# An antibody Fv against a stress responsive A/B barrel domain

## The starting design and how it sits

The starting design is an antibody Fv that lies across the helices and a neighboring strand of a stress responsive A/B barrel domain from Streptomycetaceae. All structures and binding effects here are computed, and however reasonable they look, none has been measured.

Target sequence: MIRNIVFFKLNDGVTAENPDVAAGVELVEALEKEIPEIRQWEFGGHALDRMPISYDFALNSLFEDVDAFLRFMHHPAHQAVIAHWQTFSSWVVVDMDV

Starting design: VH: EVQLVESGGGLIQPGGSLRLSCAASGFNFSNYDMSWVRQAPGKGLEWVSVIENFGETYYADSVKGRFTISRDNSKNTLYLQMSSLRAEDTAVYYCARAVVVNLDYWGQGTMVTVSS VL: DIQMTQSPFTLSASVGDRVTITCRASQSIYGFLNWYQQKPGKAPKLLIYAADTLQSGVPSRFSGSESGTDFTLTISSLQPEDFATYYCQQNLEYPYTFGQGTKVEIK

Predicted structure:
Amino acid sequence: MIRNIVFFKLNDGVTAENPDVAAGVELVEALEKEIPEIRQWEFGGHALDRMPISYDFALNSLFEDVDAFLRFMHHPAHQAVIAHWQTFSSWVVVDMDV
Amino acid sequence: EVQLVESGGGLIQPGGSLRLSCAASGFNFSNYDMSWVRQAPGKGLEWVSVIENFGETYYADSVKGRFTISRDNSKNTLYLQMSSLRAEDTAVYYCARAVVVNLDYWGQGTMVTVSS
Amino acid sequence: DIQMTQSPFTLSASVGDRVTITCRASQSIYGFLNWYQQKPGKAPKLLIYAADTLQSGVPSRFSGSESGTDFTLTISSLQPEDFATYYCQQNLEYPYTFGQGTKVEIK
Repeated sequence: MIRNIVFFKLNDGVTAENPDVAAGVELVEALEKEIPEIRQWEFGGHALDRMPISYDFALNSLFEDVDAFLRFMHHPAHQAVIAHWQTFSSWVVVDMDV
Repeated sequence: EVQLVESGGGLIQPGGSLRLSCAASGFNFSNYDMSWVRQAPGKGLEWVSVIENFGETYYADSVKGRFTISRDNSKNTLYLQMSSLRAEDTAVYYCARAVVVNLDYWGQGTMVTVSS
Repeated sequence: DIQMTQSPFTLSASVGDRVTITCRASQSIYGFLNWYQQKPGKAPKLLIYAADTLQSGVPSRFSGSESGTDFTLTISSLQPEDFATYYCQQNLEYPYTFGQGTKVEIK
């Protein structure tokens, strides 16, 4: 199975209360119902400010195999979410074979 | 408004070096992968190179070892350092922005002519 | 490297015609295929991404489809502004290779 982990960082001066970020959160949360390849989907904001450097959001998702993950990556709903988040953030990714 | 403006093109002799620049404005440059694509006169498009937002670089085999892509996020500028230039490098060079992996904005290009 | 084979190289058509351009990938690309339009002396313009999704601002007469490794760009009713060269590009893996182009000309 493929586990995809994404950590998002908002650009300087952008906060979680920004309407574009709020819309982006709704878009990410909606993907679970829109994309049948998704086996697990957990998304959340940074809750505990205990380290001097941290990320602002995290996504943890699971897919049956590489083919399912690539269909997810290609899916227009997923691409639209990425295009939206690029306007105010960047991210790092780990894809694990689990 | 999104803008990409290439510069630094010109006439150069074979074996010479040239640096192209692409000035970006109207978007958060550091969030996007940036690419160079070239087009020889009367020919099709050829993918040349990409630099990802975190700095990883990739090249077409035809330019690998001779061209270096780089970016300066503090200046919103993409670069292409070209060395050991050949006649087959004669082309219009476009810089392009990637949304996801799709080149959605292209500059107008800068012409590089490699000729004796 | 993934090779993209485009056909035809040149196509003559009249305003109002239905135009079809094909592109074949040398291996499975999972729909990671874009279509670009280029007019003489201009930069390319993204028309379609993800094989069949129209870029914002692109007229609905443009459509894309896929069957296995074969990809098709269709213009349902050709307009005067659609006379241009069209390129496909795979973007599954680097190098993101282009097809050689299809020039659509006035008949």

Numbering runs sequentially along each chain. Binder residues are marked VH or VL, and unmarked residues belong to the target.

VL covers the helical stretch from D67 to H74, with VL Y30 on D67 and L70 and VL F32 on M73 and H74. CDR-H3 meets the helix bearing Q79, I82, A83 and Q86. Farther along, VH N28 and VH N31 hydrogen-bond to N11 in a loop, and VH F54 rests on W91 and V92 in the strand. Each variant is built on the current lead and compared with it.

## The heavy-chain loops and the helical face

VH N31→T/VH V99→F/VL F32→Q is strongly disfavored by the calculation. In the starting design, VH N31 hydrogen-bonds to N11 and the backbone of Q86 and S89, VH V99 sits against A83, and VL F32 covers M73 and H74. The variant has no reliable pose, so its contacts are unknown and no single change can be blamed.

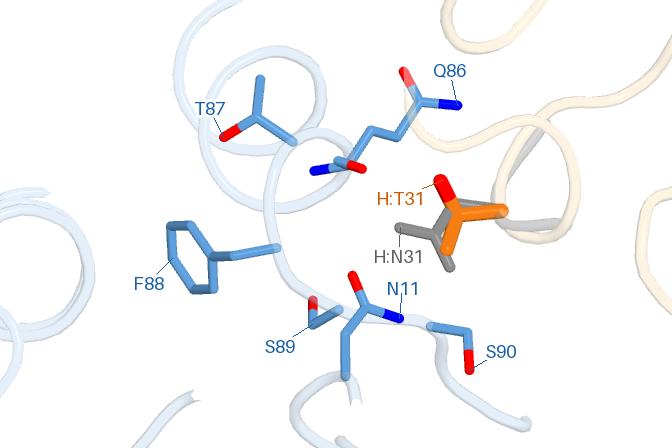
VH N31→T overlaid on the starting pose near N11, Q86 and S89, with the old side chain gray, the new one orange and target residues blue. In every panel, a dashed line is a polar contact in that particular model; the text counts only contacts that most of the models share.

VH V100→F is predicted to boost binding. Valine packs against Q79 and I82 while its backbone hydrogen-bonds to Q86. Phenylalanine preserves all of this and also reaches M73, probably covering hydrophobic surface that valine is too short to touch. This variant becomes the current lead.

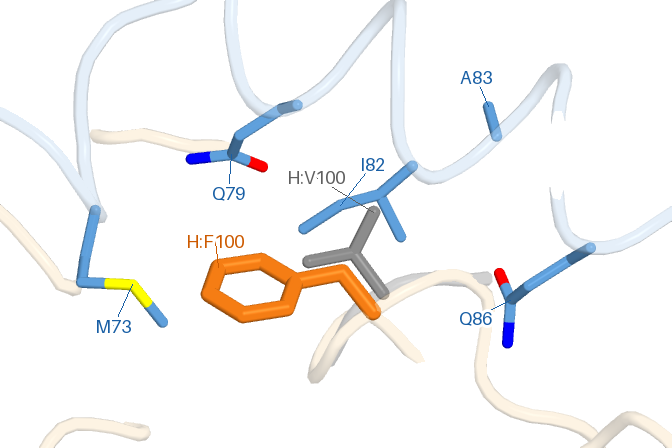
VH V100→F with M73, Q79, I82, A83 and Q86.

The calculation favors VL F32→A, which is carried forward. Alanine gives up M73 but still touches H74, and VH F100 now packs on H74 too. VL A50 trades H74 for P76, and the backbone hydrogen bonds from VL G31 and VL A50 to H74 disappear. A plausible reading is that the two rings were competing for the same patch, and removing one lets the other settle.

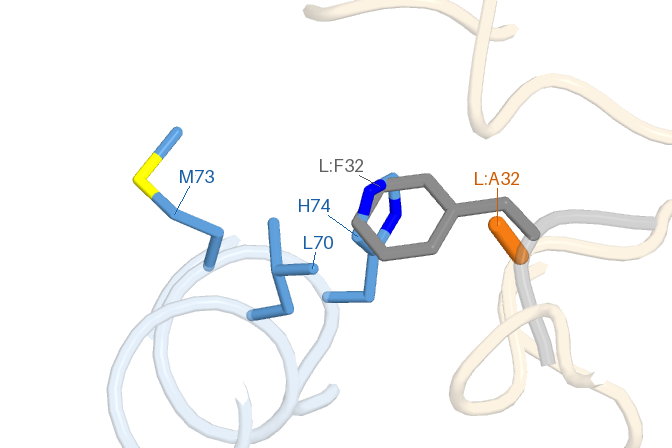
VL F32→A beside L70, M73 and H74.

VL N91→K is predicted to diminish binding. Asparagine only grazes H74, whereas lysine packs on it and hydrogen-bonds to Q79. However, VH F100 loses its backbone hydrogen bond to Q86. The new contacts may not repay that loss and the cost of bringing a charge into the interface.

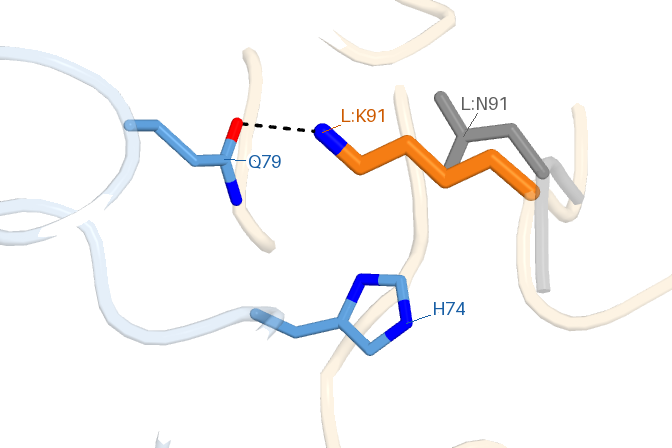
VL N91→K with H74 and Q79.

With VH V99→Y/VL Y30→N/VL A50→T, predicted binding falls sharply. In the current lead, VH V99 rests on A83 and VL A50 on P76, while VL Y30 hydrogen-bonds to D67 and lies along D67, L70 and R71. No dependable pose emerges for the variant. This again happens with an aromatic residue at VH 99, which could mean that room is limited there, but the accompanying changes may equally be responsible.

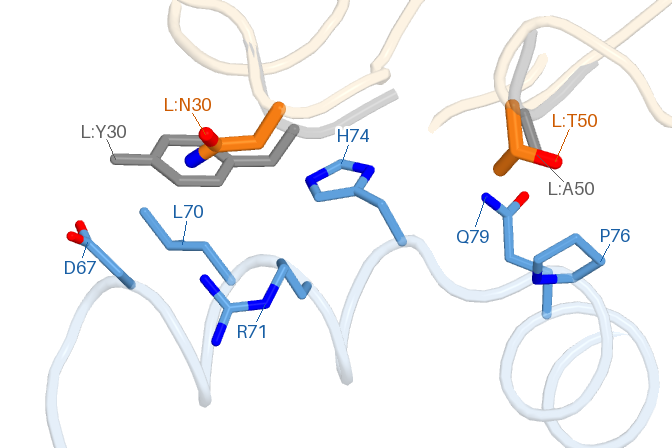
VL Y30→N and VL A50→T overlaid on the current lead's pose, with D67, L70, R71, H74, P76 and Q79.

## The rim and the light-chain loops

VH N28→T/VH F54→L/VL Y49→H is favored by the calculation and becomes the current lead. Beforehand, VH N28 hydrogen-bonds to N11, VH F54 packs on W91 and V92, and the framework residue VL Y49 packs on Q79. Each replacement makes only glancing contact. The contacts therefore do not explain the gain, which belongs to the set as a whole.

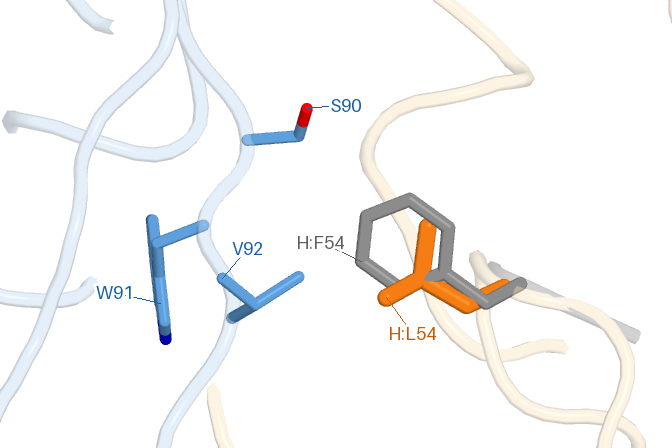
VH F54→L next to S90, W91 and V92.

VL N91→D is predicted to diminish binding greatly. Aspartate, like asparagine, hardly reaches H74, yet the VH F100 backbone bond to Q86 is lost, as it was with lysine. Since the two side chains are nearly the same shape, the likely problem is a charge that is poorly accommodated here.

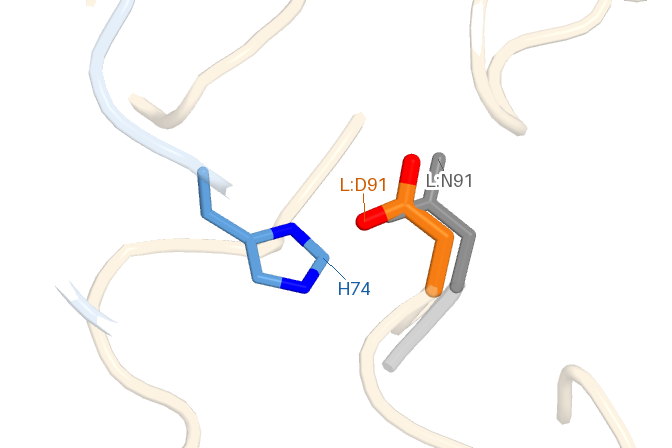
VL N91→D near H74.

The calculation disfavors VL Y30→L. Leucine retains the packing on L70 but loses R71 and all contact with D67, including the hydrogen bond. Q86 also gains a bond from the VH N31 backbone and loses the one from VH F100. Tyrosine seems to suit this mixed surface because its ring can lie along the helix while its hydroxyl can pair with a carboxylate.

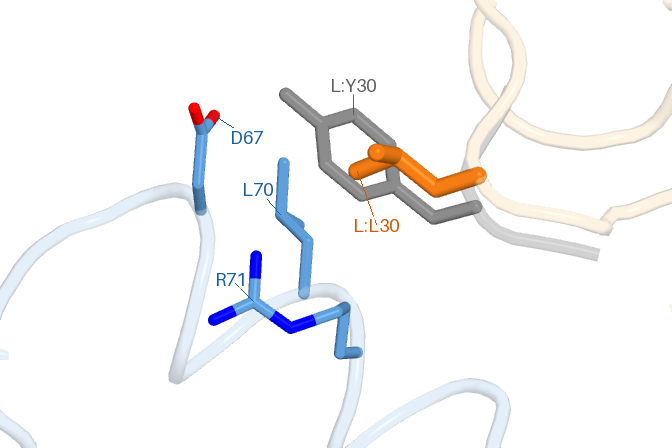
VL Y30→L against D67, L70 and R71.

VL T53→I leaves predicted binding about the same. Isoleucine packs on P76, which threonine only brushes, but this extra contact at the edge apparently adds little. Threonine stays.

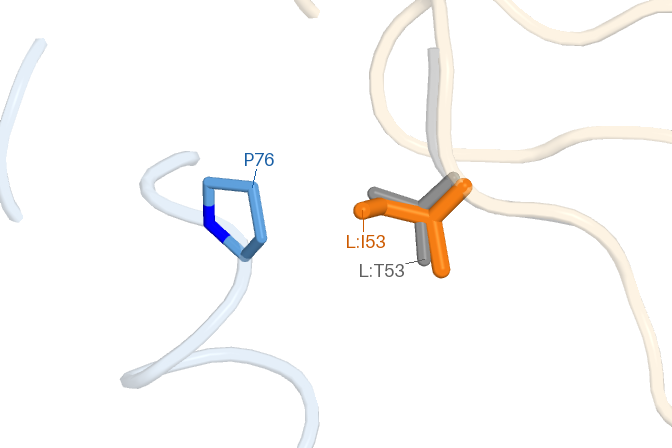
VL T53→I beside P76.

## CDR-H3 and the surrounding loops

VH F100→S/VL Y30→F/VL H49→Q is heavily disfavored by the calculation. Serine keeps I82 and the backbone bond to Q86 but no longer covers M73, H74 or Q79. VL F30 still packs on D67 and L70, without the hydrogen bond or the R71 contact. VL Q49 gains a hydrogen bond to Q79, which evidently cannot compensate. Losing the central ring is a likely cause, though this variant does not isolate it.

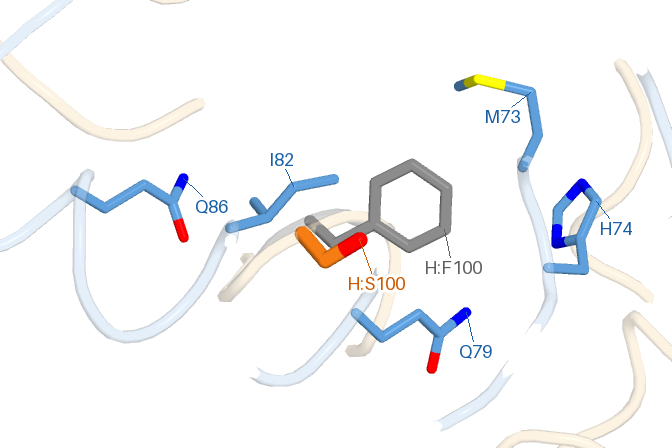
VH F100→S with M73, H74, Q79, I82 and Q86.

A large drop in binding is predicted for VH Y32→N/VH L54→W/VL Y30→V. VH N32 scarcely reaches Q86, on which tyrosine packs, and VH W54 finds no lasting contact despite its size. VL V30 holds L70 and R71 but lets go of D67. The VH N31 backbone gains a bond to Q86, but the lost packing and the lost bond to D67 probably outweigh it.

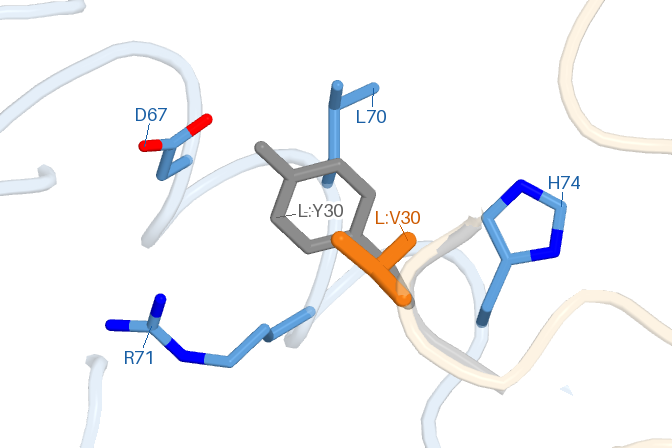
VL Y30→V with D67, L70, R71 and H74.

The calculation is essentially indifferent to VL N91→V, so asparagine is retained. Both residues just skim H74, and the VH F100 bond to Q86 survives. Together with the lysine and aspartate variants, this suggests that the position accepts a compact, neutral side chain and tolerates charge badly.

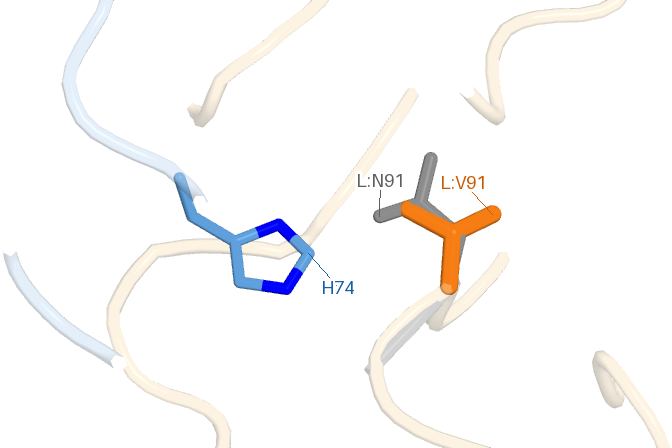
VL N91→V near H74.

VL D52→S has no appreciable effect on predicted binding and is not kept. Aspartate lightly touches P76 and serine makes no consistent contact, so there seems to be little at stake here.

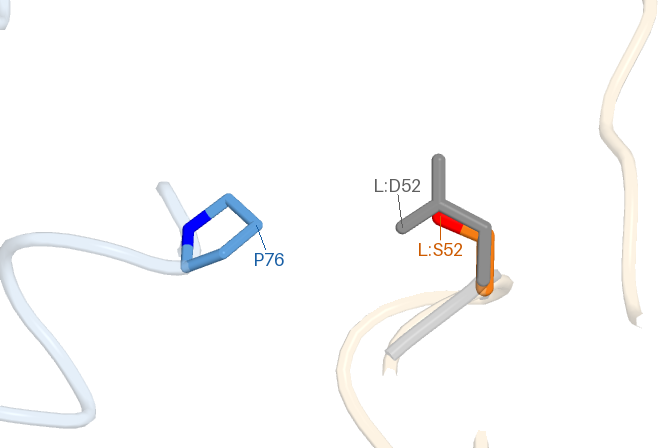
VL D52→S near P76.

VH F100→L is predicted to diminish binding severely. Leucine packs only on Q79, losing M73, H74, I82 and the backbone bond to Q86. This change is made alone, and it suggests that hydrophobicity is not enough. Valine and leucine both fall short of phenylalanine, whose flat ring appears to have the reach to bridge the helices.

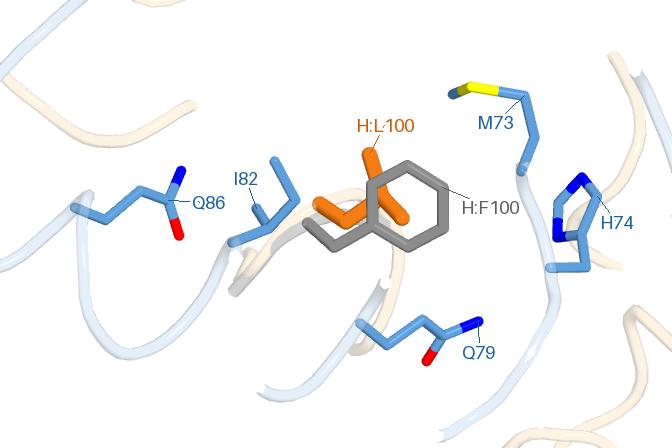
VH F100→L among M73, H74, Q79, I82 and Q86.

VH A98→P is disfavored by the calculation. Both residues have only marginal contact with Q86, so the contacts offer no explanation. Proline restricts the backbone and might distort the base of CDR-H3.

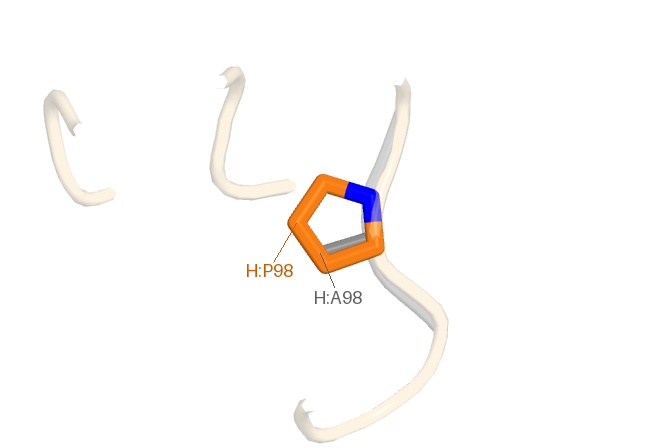
VH A98→P, with no target residue close enough to be drawn.

## The interface as a whole

The best design overall carries VH N28→T/VH F54→L/VH V100→F/VL F32→A/VL Y49→H. It is predicted to bind far better than the starting design, and its interface is modelled with confidence.

Final design: VH: EVQLVESGGGLIQPGGSLRLSCAASGFTFSNYDMSWVRQAPGKGLEWVSVIENLGETYYADSVKGRFTISRDNSKNTLYLQMSSLRAEDTAVYYCARAVFVNLDYWGQGTMVTVSS VL: DIQMTQSPFTLSASVGDRVTITCRASQSIYGALNWYQQKPGKAPKLLIHAADTLQSGVPSRFSGSESGTDFTLTISSLQPEDFATYYCQQNLEYPYTFGQGTKVEIK

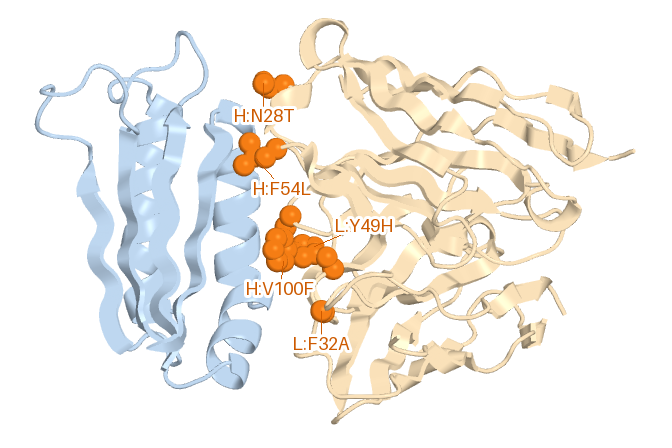
The final complex, with the target pale blue, the binder pale orange and the side chains that differ from the start as orange spheres.

The predictions favor an interface centered on the target's helices. VH 100 does best with phenylalanine, spanning M73, H74, Q79 and I82 while its backbone bonds to Q86. With that ring present, a small alanine is preferred to another phenylalanine at VL 32. VL 30 favors tyrosine, which both hydrogen-bonds to D67 and packs along L70 and R71.

Around this core, the modelled interface retains hydrogen bonds from VH N31 to N11, Q86 and S89, and from VH N102 to Q79. It also keeps VH Y32 on Q86, VH V99 on A83, VL A50 on P76 and VL L92 on L70, although none of these residues is tested alone. Close packing on W91 and V92 appears dispensable, and the changes at VL 52 and VL 53 make little difference.

The predictions argue against aliphatic replacements at VH 100 or VL 30, charge at VL 91 and proline at VH 98, and more tentatively against bulky rings at VH 99. They also warn against adding a contact at the expense of the way VH F100 sits on the helices.